# Mutations in a minibinder against a peptide chain release factor domain protein

The target was the prokaryotic-type class I peptide chain release factors domain-containing protein from a Chloroflexota bacterium.

Target sequence: MNSDETQCWIHFLYLTDQELMELCIFDRFRANGPGGQKKNKTDSAVRIRHISSGLVGLSTESRSQHVNRIYALRRLRLKIALTLRNTDQDDRGDLEEFVQQTKKRPFKLNIRDPRYPIIVASLFDELSVNDWKISITAKKIGITSSALNKFLRSNPEVWRTLSSLL

Starting minibinder sequence: NDEELMEILKLLYSLVNMFADGDEENVEEYFKSMASQKDLIAEVFEEKIEAYEFFGNTEMAEKLKKLYELFKKIFGQ

All structures and outcomes below were computed from a structural model and remain predictions, unverified by measurement.

## Binder helices 2 and 3 and the adjoining loop

According to the prediction, K48->F, in binder helix 3, made the binder worse at holding the target. The mutation replaced a flexible, positively charged side chain with a rigid aromatic one. Neither the starting design nor this candidate could be placed reliably on the target, so no contacts were available to explain the decline. The starting design remained the incumbent.

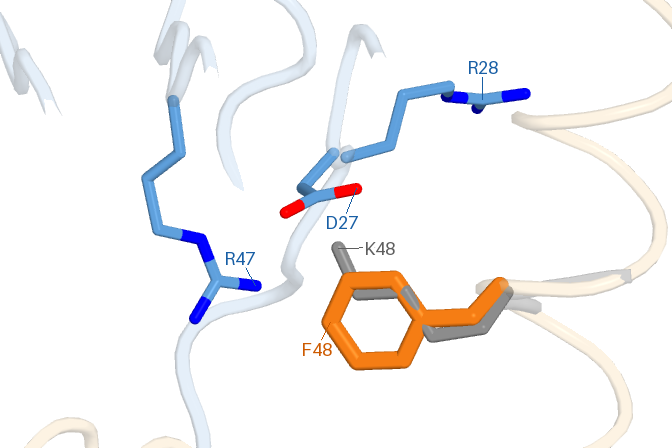
K48->F near target D27, R28 and R47, with the old binder laid onto the new pose and, as in all close-ups, the old side chain gray, the new one orange and target residues blue. Throughout, dashed lines are the polar contacts of just the one model drawn; the text goes by what most predictions agree on, which may be fewer bonds.

With N57->Q, in the binder loop after helix 3, the model predicted looser binding. Glutamine preserved the amide group but carried it one methylene farther from the backbone. The binder's position stayed uncertain, leaving the loss without a structural explanation, and N57 was retained.

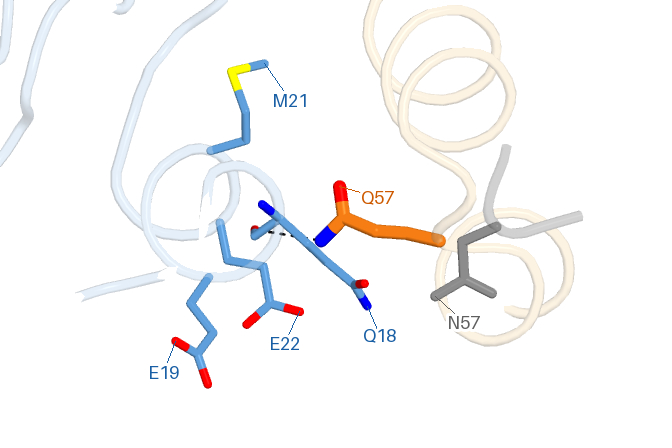
N57->Q, shown with target Q18, E19, M21 and E22.

E28->K, in binder helix 2, gave a candidate likely on par with the incumbent. Reversing the charge at this position did not produce a well-defined complex, so there were again no dependable contacts to compare. The mutation was not carried forward.

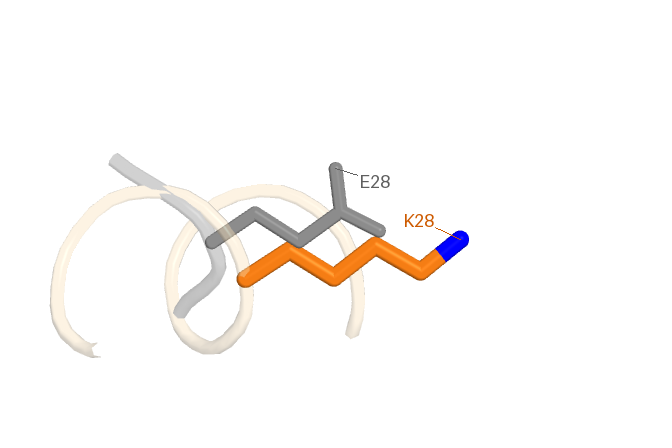
E28->K in the binder, with no target residue close enough to be drawn.

## Binder helix 3 and the target surface around F26, M21 and H66

The predicted affinity conferred by E47->D, in binder helix 3, exceeded that of the incumbent. Whereas the glutamate design had no settled position on the target, this candidate docked with binder D47 against the target strand residues I25 and F26 and hydrogen-bonded to the backbone of F26. Aspartate keeps the negative charge on a shorter, less flexible side chain, which may have suited a close approach to the strand's backbone. The candidate became the incumbent.

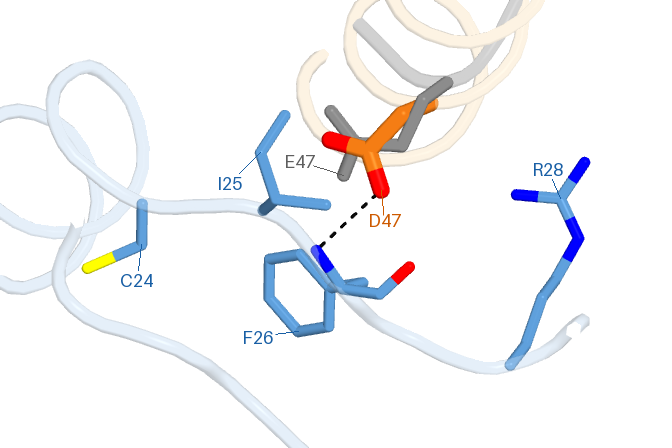
E47->D, shown with target C24, I25, F26 and R28.

In the computational screen, A51->M, one turn farther along binder helix 3, was predicted to strengthen binding greatly. The alanine had rested against target M21 and F26, while the methionine lay against M21 and E22 on a target helix. Elsewhere, binder Y52 lost its contact with target M21, and binder F55 its contact with target L73.

A long, flexible, nonpolar side chain plausibly covered target M21 and the aliphatic part of E22 more fully than a methyl group could. The gain despite the lost contacts suggested that the fit at this position mattered more than those neighbouring interactions. The mutation joined D47 in the incumbent.

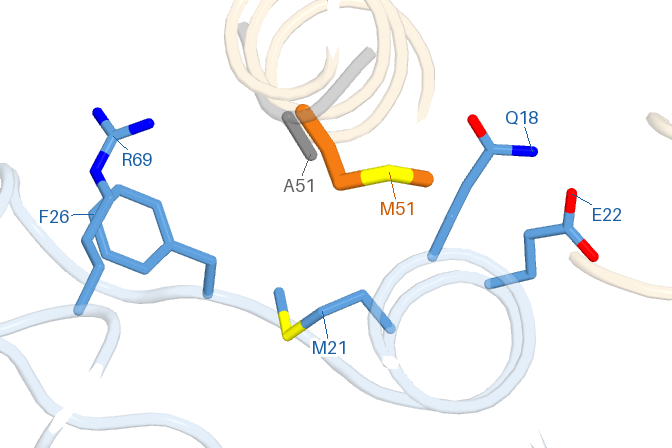
A51->M, shown with target Q18, M21, E22, F26 and R69.

For F54->Y, also in binder helix 3, predicted binding went up. The phenylalanine had leaned against H66 and R69 on a target helix. Tyrosine kept both contacts and added a hydrogen bond to H66. Histidine and arginine offer flat surfaces to an aromatic ring but also carry polar groups, so a ring bearing a hydroxyl probably matched this patch more completely. The incumbent now carried D47, M51 and Y54.

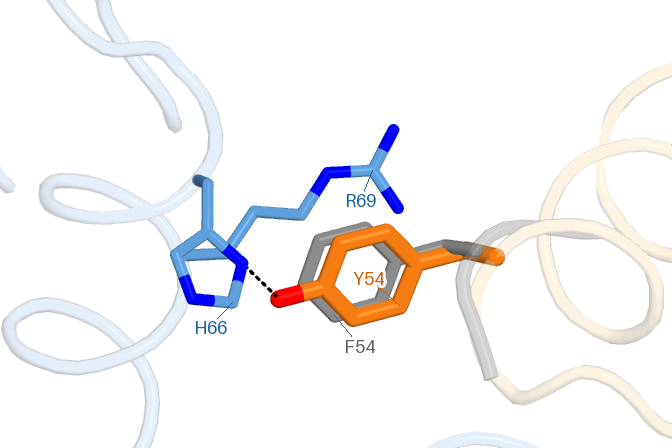
F54->Y, shown with target H66 and R69.

## Binder helix 1, position 45 and the target loop at I51

According to the prediction, D2->N, at the start of binder helix 1, left the binder no better or worse at holding the target. The aspartate had formed a salt bridge with target R49 and touched the target loop residue I51. Asparagine stayed against I51, hydrogen-bonded to its backbone and exchanged the salt bridge for a hydrogen bond to R49. Binder M6 meanwhile lost contact with target S52. The new hydrogen bonds may have offset these losses, implying that a negative charge was not essential here. The incumbent kept D2.

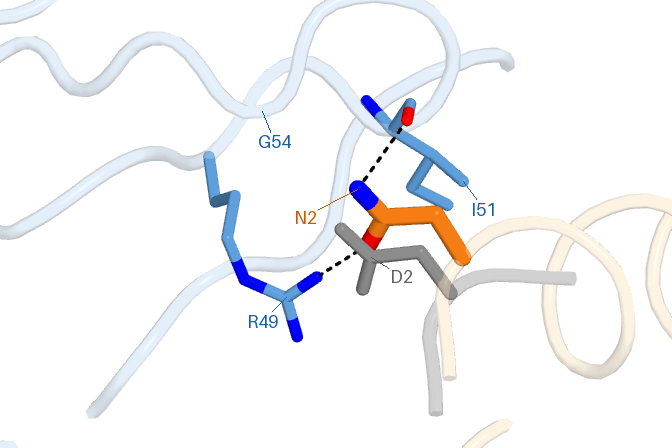
D2->N, shown with target R49, I51 and G54.

When F45->L was introduced into binder helix 3, predicted binding held steady. Neither side chain made a persistent contact with the target. Binder D2 and L9 nevertheless lost their contacts with target I51, and the salt bridge between binder E50 and target R28 disappeared. The smaller hydrophobic residue may have subtly altered how the binder's helices fitted together, but the contacts did not explain why those losses carried no evident cost. F45 was retained.

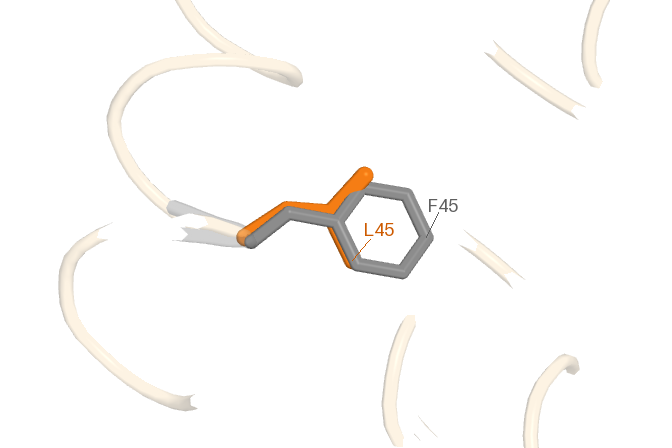
F45->L in the binder, with no target residue near enough to appear.

L5->R, in binder helix 1, gave a candidate likely to bind far more poorly than the incumbent. The leucine had been seated against target I51. Arginine touched target I25 instead, and binder D2 and L9 also parted from I51, loosening the cluster around that loop. A charged guanidinium group was probably a poor match for a surface formed by isoleucines, and the nearby positive charge of target R49 may have added to the penalty. The mutation was discarded.

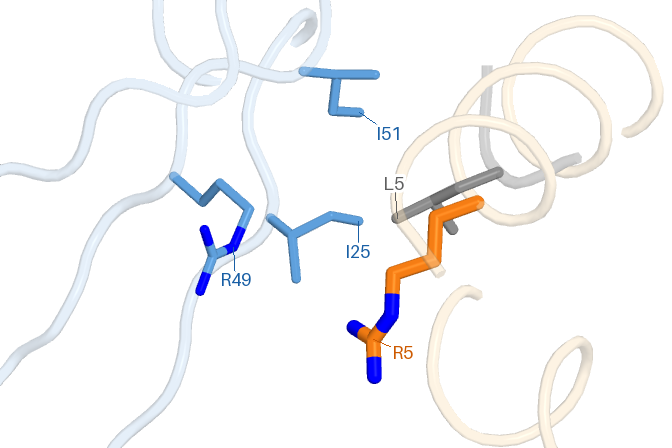
L5->R, shown with target I25, R49 and I51.

The computed affinity conferred by L5->M was about equal to that of the incumbent. Methionine preserved the leucine's contact with target I51 and also reached target I25. Together with the arginine candidate, this suggested that binder position 5 needed a nonpolar side chain that stayed against I51, with some freedom in its shape. Reaching I25 brought no evident benefit in either candidate. L5 remained in place.

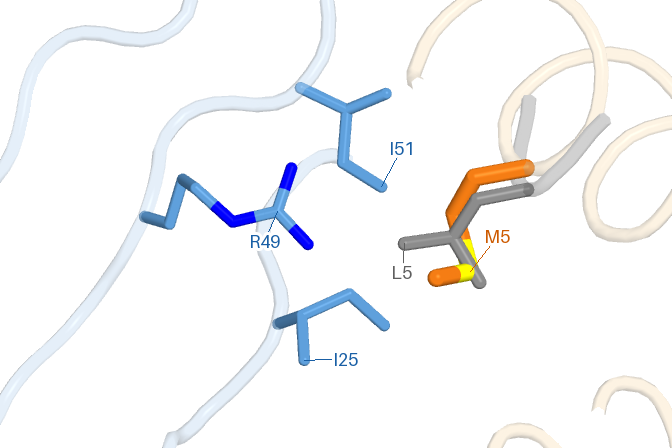
L5->M, shown with target I25, R49 and I51.

## The end of binder helix 3, its loop and the target helix at Q18

In the computational screen, F55->N, at the end of binder helix 3, was predicted to weaken binding severely. The phenylalanine ring had spread across D17, Q18 and M21 of the target helix. Asparagine only grazed target M21 and R69, and binder M6 lost its contact with target S52. The small, polar amide presumably could not replace the broad nonpolar face that had covered this patch. The incumbent was unchanged.

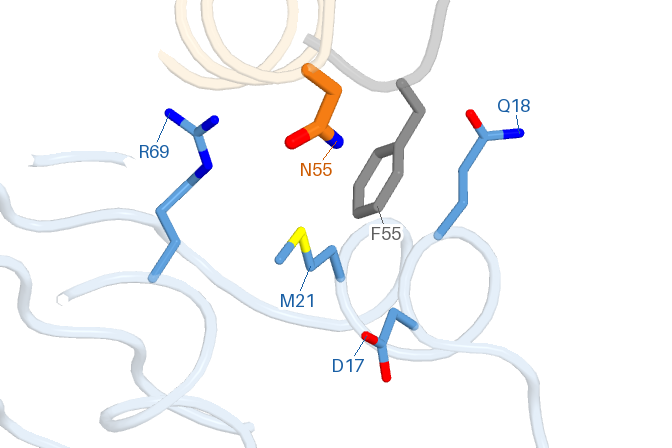
F55->N, shown with target D17, Q18, M21 and R69.

For N57->Y, in the following binder loop, predicted binding fell sharply. The asparagine had only brushed target Q18, whereas tyrosine settled against Q18 and M21, and the binder shifted on the target. Binder L5, L40 and D47 gained contacts with target F29. At the same time, binder M6 left target S52, binder Y13 lost its hydrogen bond to the backbone of target E22, and binder E50 lost its salt bridge with target R69.

The new contacts apparently did not make up for the disturbed arrangement. Bulk alone was an unlikely explanation, since the much more conservative glutamine had also been unfavorable, although in the starting design. N57 was kept.

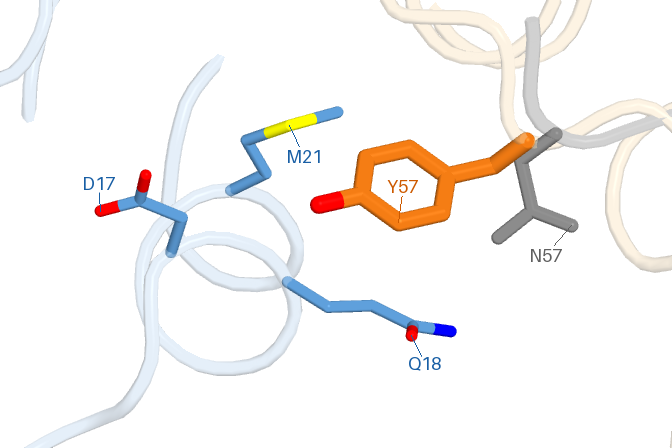
N57->Y near target D17, Q18 and M21, with the old binder laid onto the new pose.

According to the prediction, F55->D made the binder much worse at holding the target. The ring's contacts with target D17, Q18 and M21 gave way to a complex whose arrangement could no longer be determined reliably. As with asparagine, loss of the large hydrophobic surface was the probable cause. A negative charge near target D17 may have been an added burden, although the uncertain structure could not establish this. The mutation was not adopted.

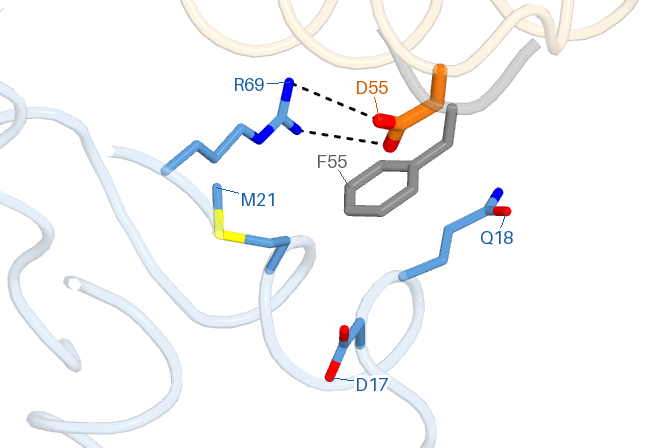
F55->D, shown with target D17, Q18, M21 and R69.

With F55->T, the model predicted much looser binding. Threonine formed a hydrogen bond to target Q18 in place of the ring's broad contact with D17, Q18 and M21, and binder M51 gained a contact with target F26. Neither addition compensated. The asparagine, aspartate and threonine candidates together pointed to a need for a large nonpolar side chain, though all were both smaller and more polar than phenylalanine, so the two properties were not separated. F55 stayed in the incumbent.

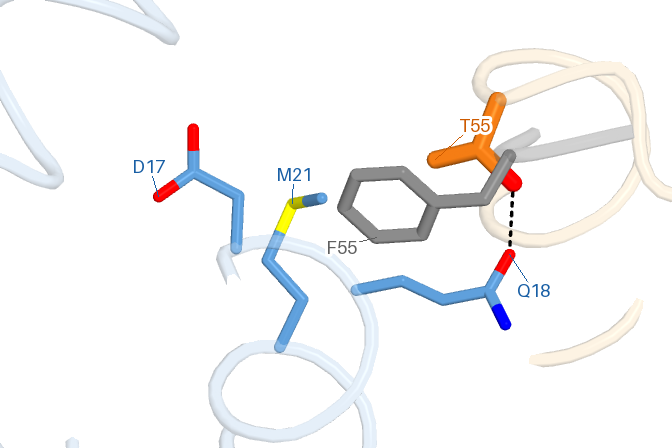
F55->T, shown with target D17, Q18 and M21.

N57->T gave a candidate likely to be a far poorer binder than the incumbent. Like asparagine, threonine made only glancing contact with target Q18. The differences lay elsewhere: binder Y54 lost its hydrogen bond to target H66, binder F55 lost contact with target Q18 while gaining one with R69, and binder M6 left target S52.

Glutamine, tyrosine and threonine had thus all been unfavorable at a position that scarcely met the target. Asparagine readily adopts the backbone conformations found in turns at helix ends, so it may have served to shape the loop and position the nearby aromatic residues. The mutation was rejected.

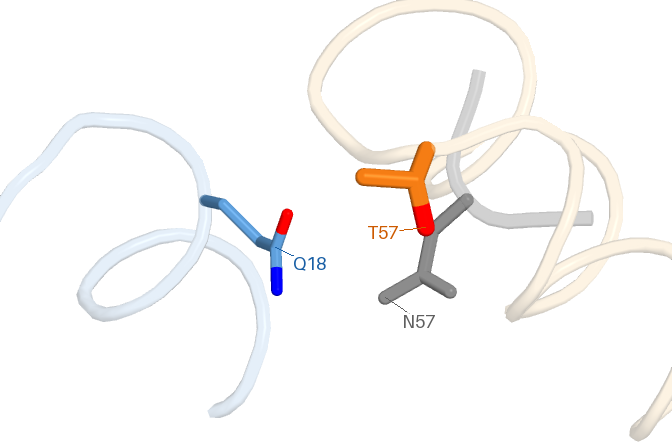
N57->T, shown with target Q18.

## The interface as a whole

The best design overall carried E47->D, A51->M and F54->Y. It was predicted to bind far better than the starting design and had a confidently modelled interface.

Final minibinder sequence: NDEELMEILKLLYSLVNMFADGDEENVEEYFKSMASQKDLIAEVFEDKIEMYEYFGNTEMAEKLKKLYELFKKIFGQ

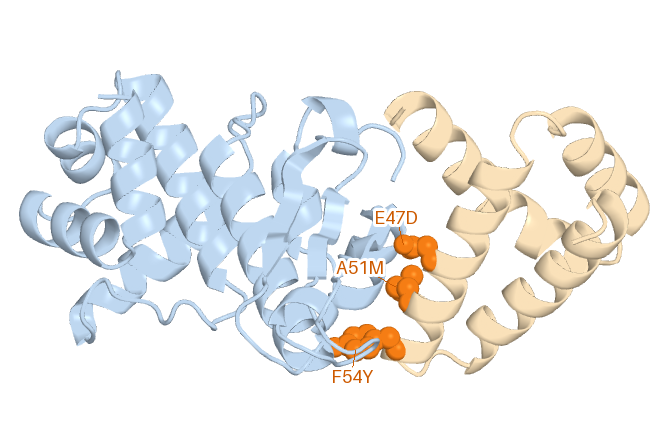
The whole final complex, with the target pale blue, the binder pale orange and the side chains that differ from the start shown as orange spheres.

The predictions favored an interface carried largely by binder helix 3. They favored a short acidic side chain at position 47 against the target strand at F26, a long nonpolar one at 51 over target M21 and E22, a hydrogen-bonding aromatic at 54 beside target H66 and R69, and a large hydrophobic ring at 55 across target D17, Q18 and M21. In support, binder K48 hydrogen-bonded to the backbone of target M21 and C24, binder E50 formed salt bridges with target R28 and R69, and binder Y52 lay against target Q18 and E22, hydrogen-bonding to the latter. The individual contributions of these supporting contacts were not established.

On helix 1, the models placed binder L5, M6 and L9 around target I51, with binder Y13 hydrogen-bonded to the backbone of target E22. Leucine or methionine suited binder position 5, and either aspartate or asparagine suited position 2 beside target R49. The predictions argued against arginine at binder position 5, small polar residues at 55 and, on the evidence of the starting design alone, phenylalanine at 48. They also favored keeping asparagine at binder position 57, despite its minimal contact with the target.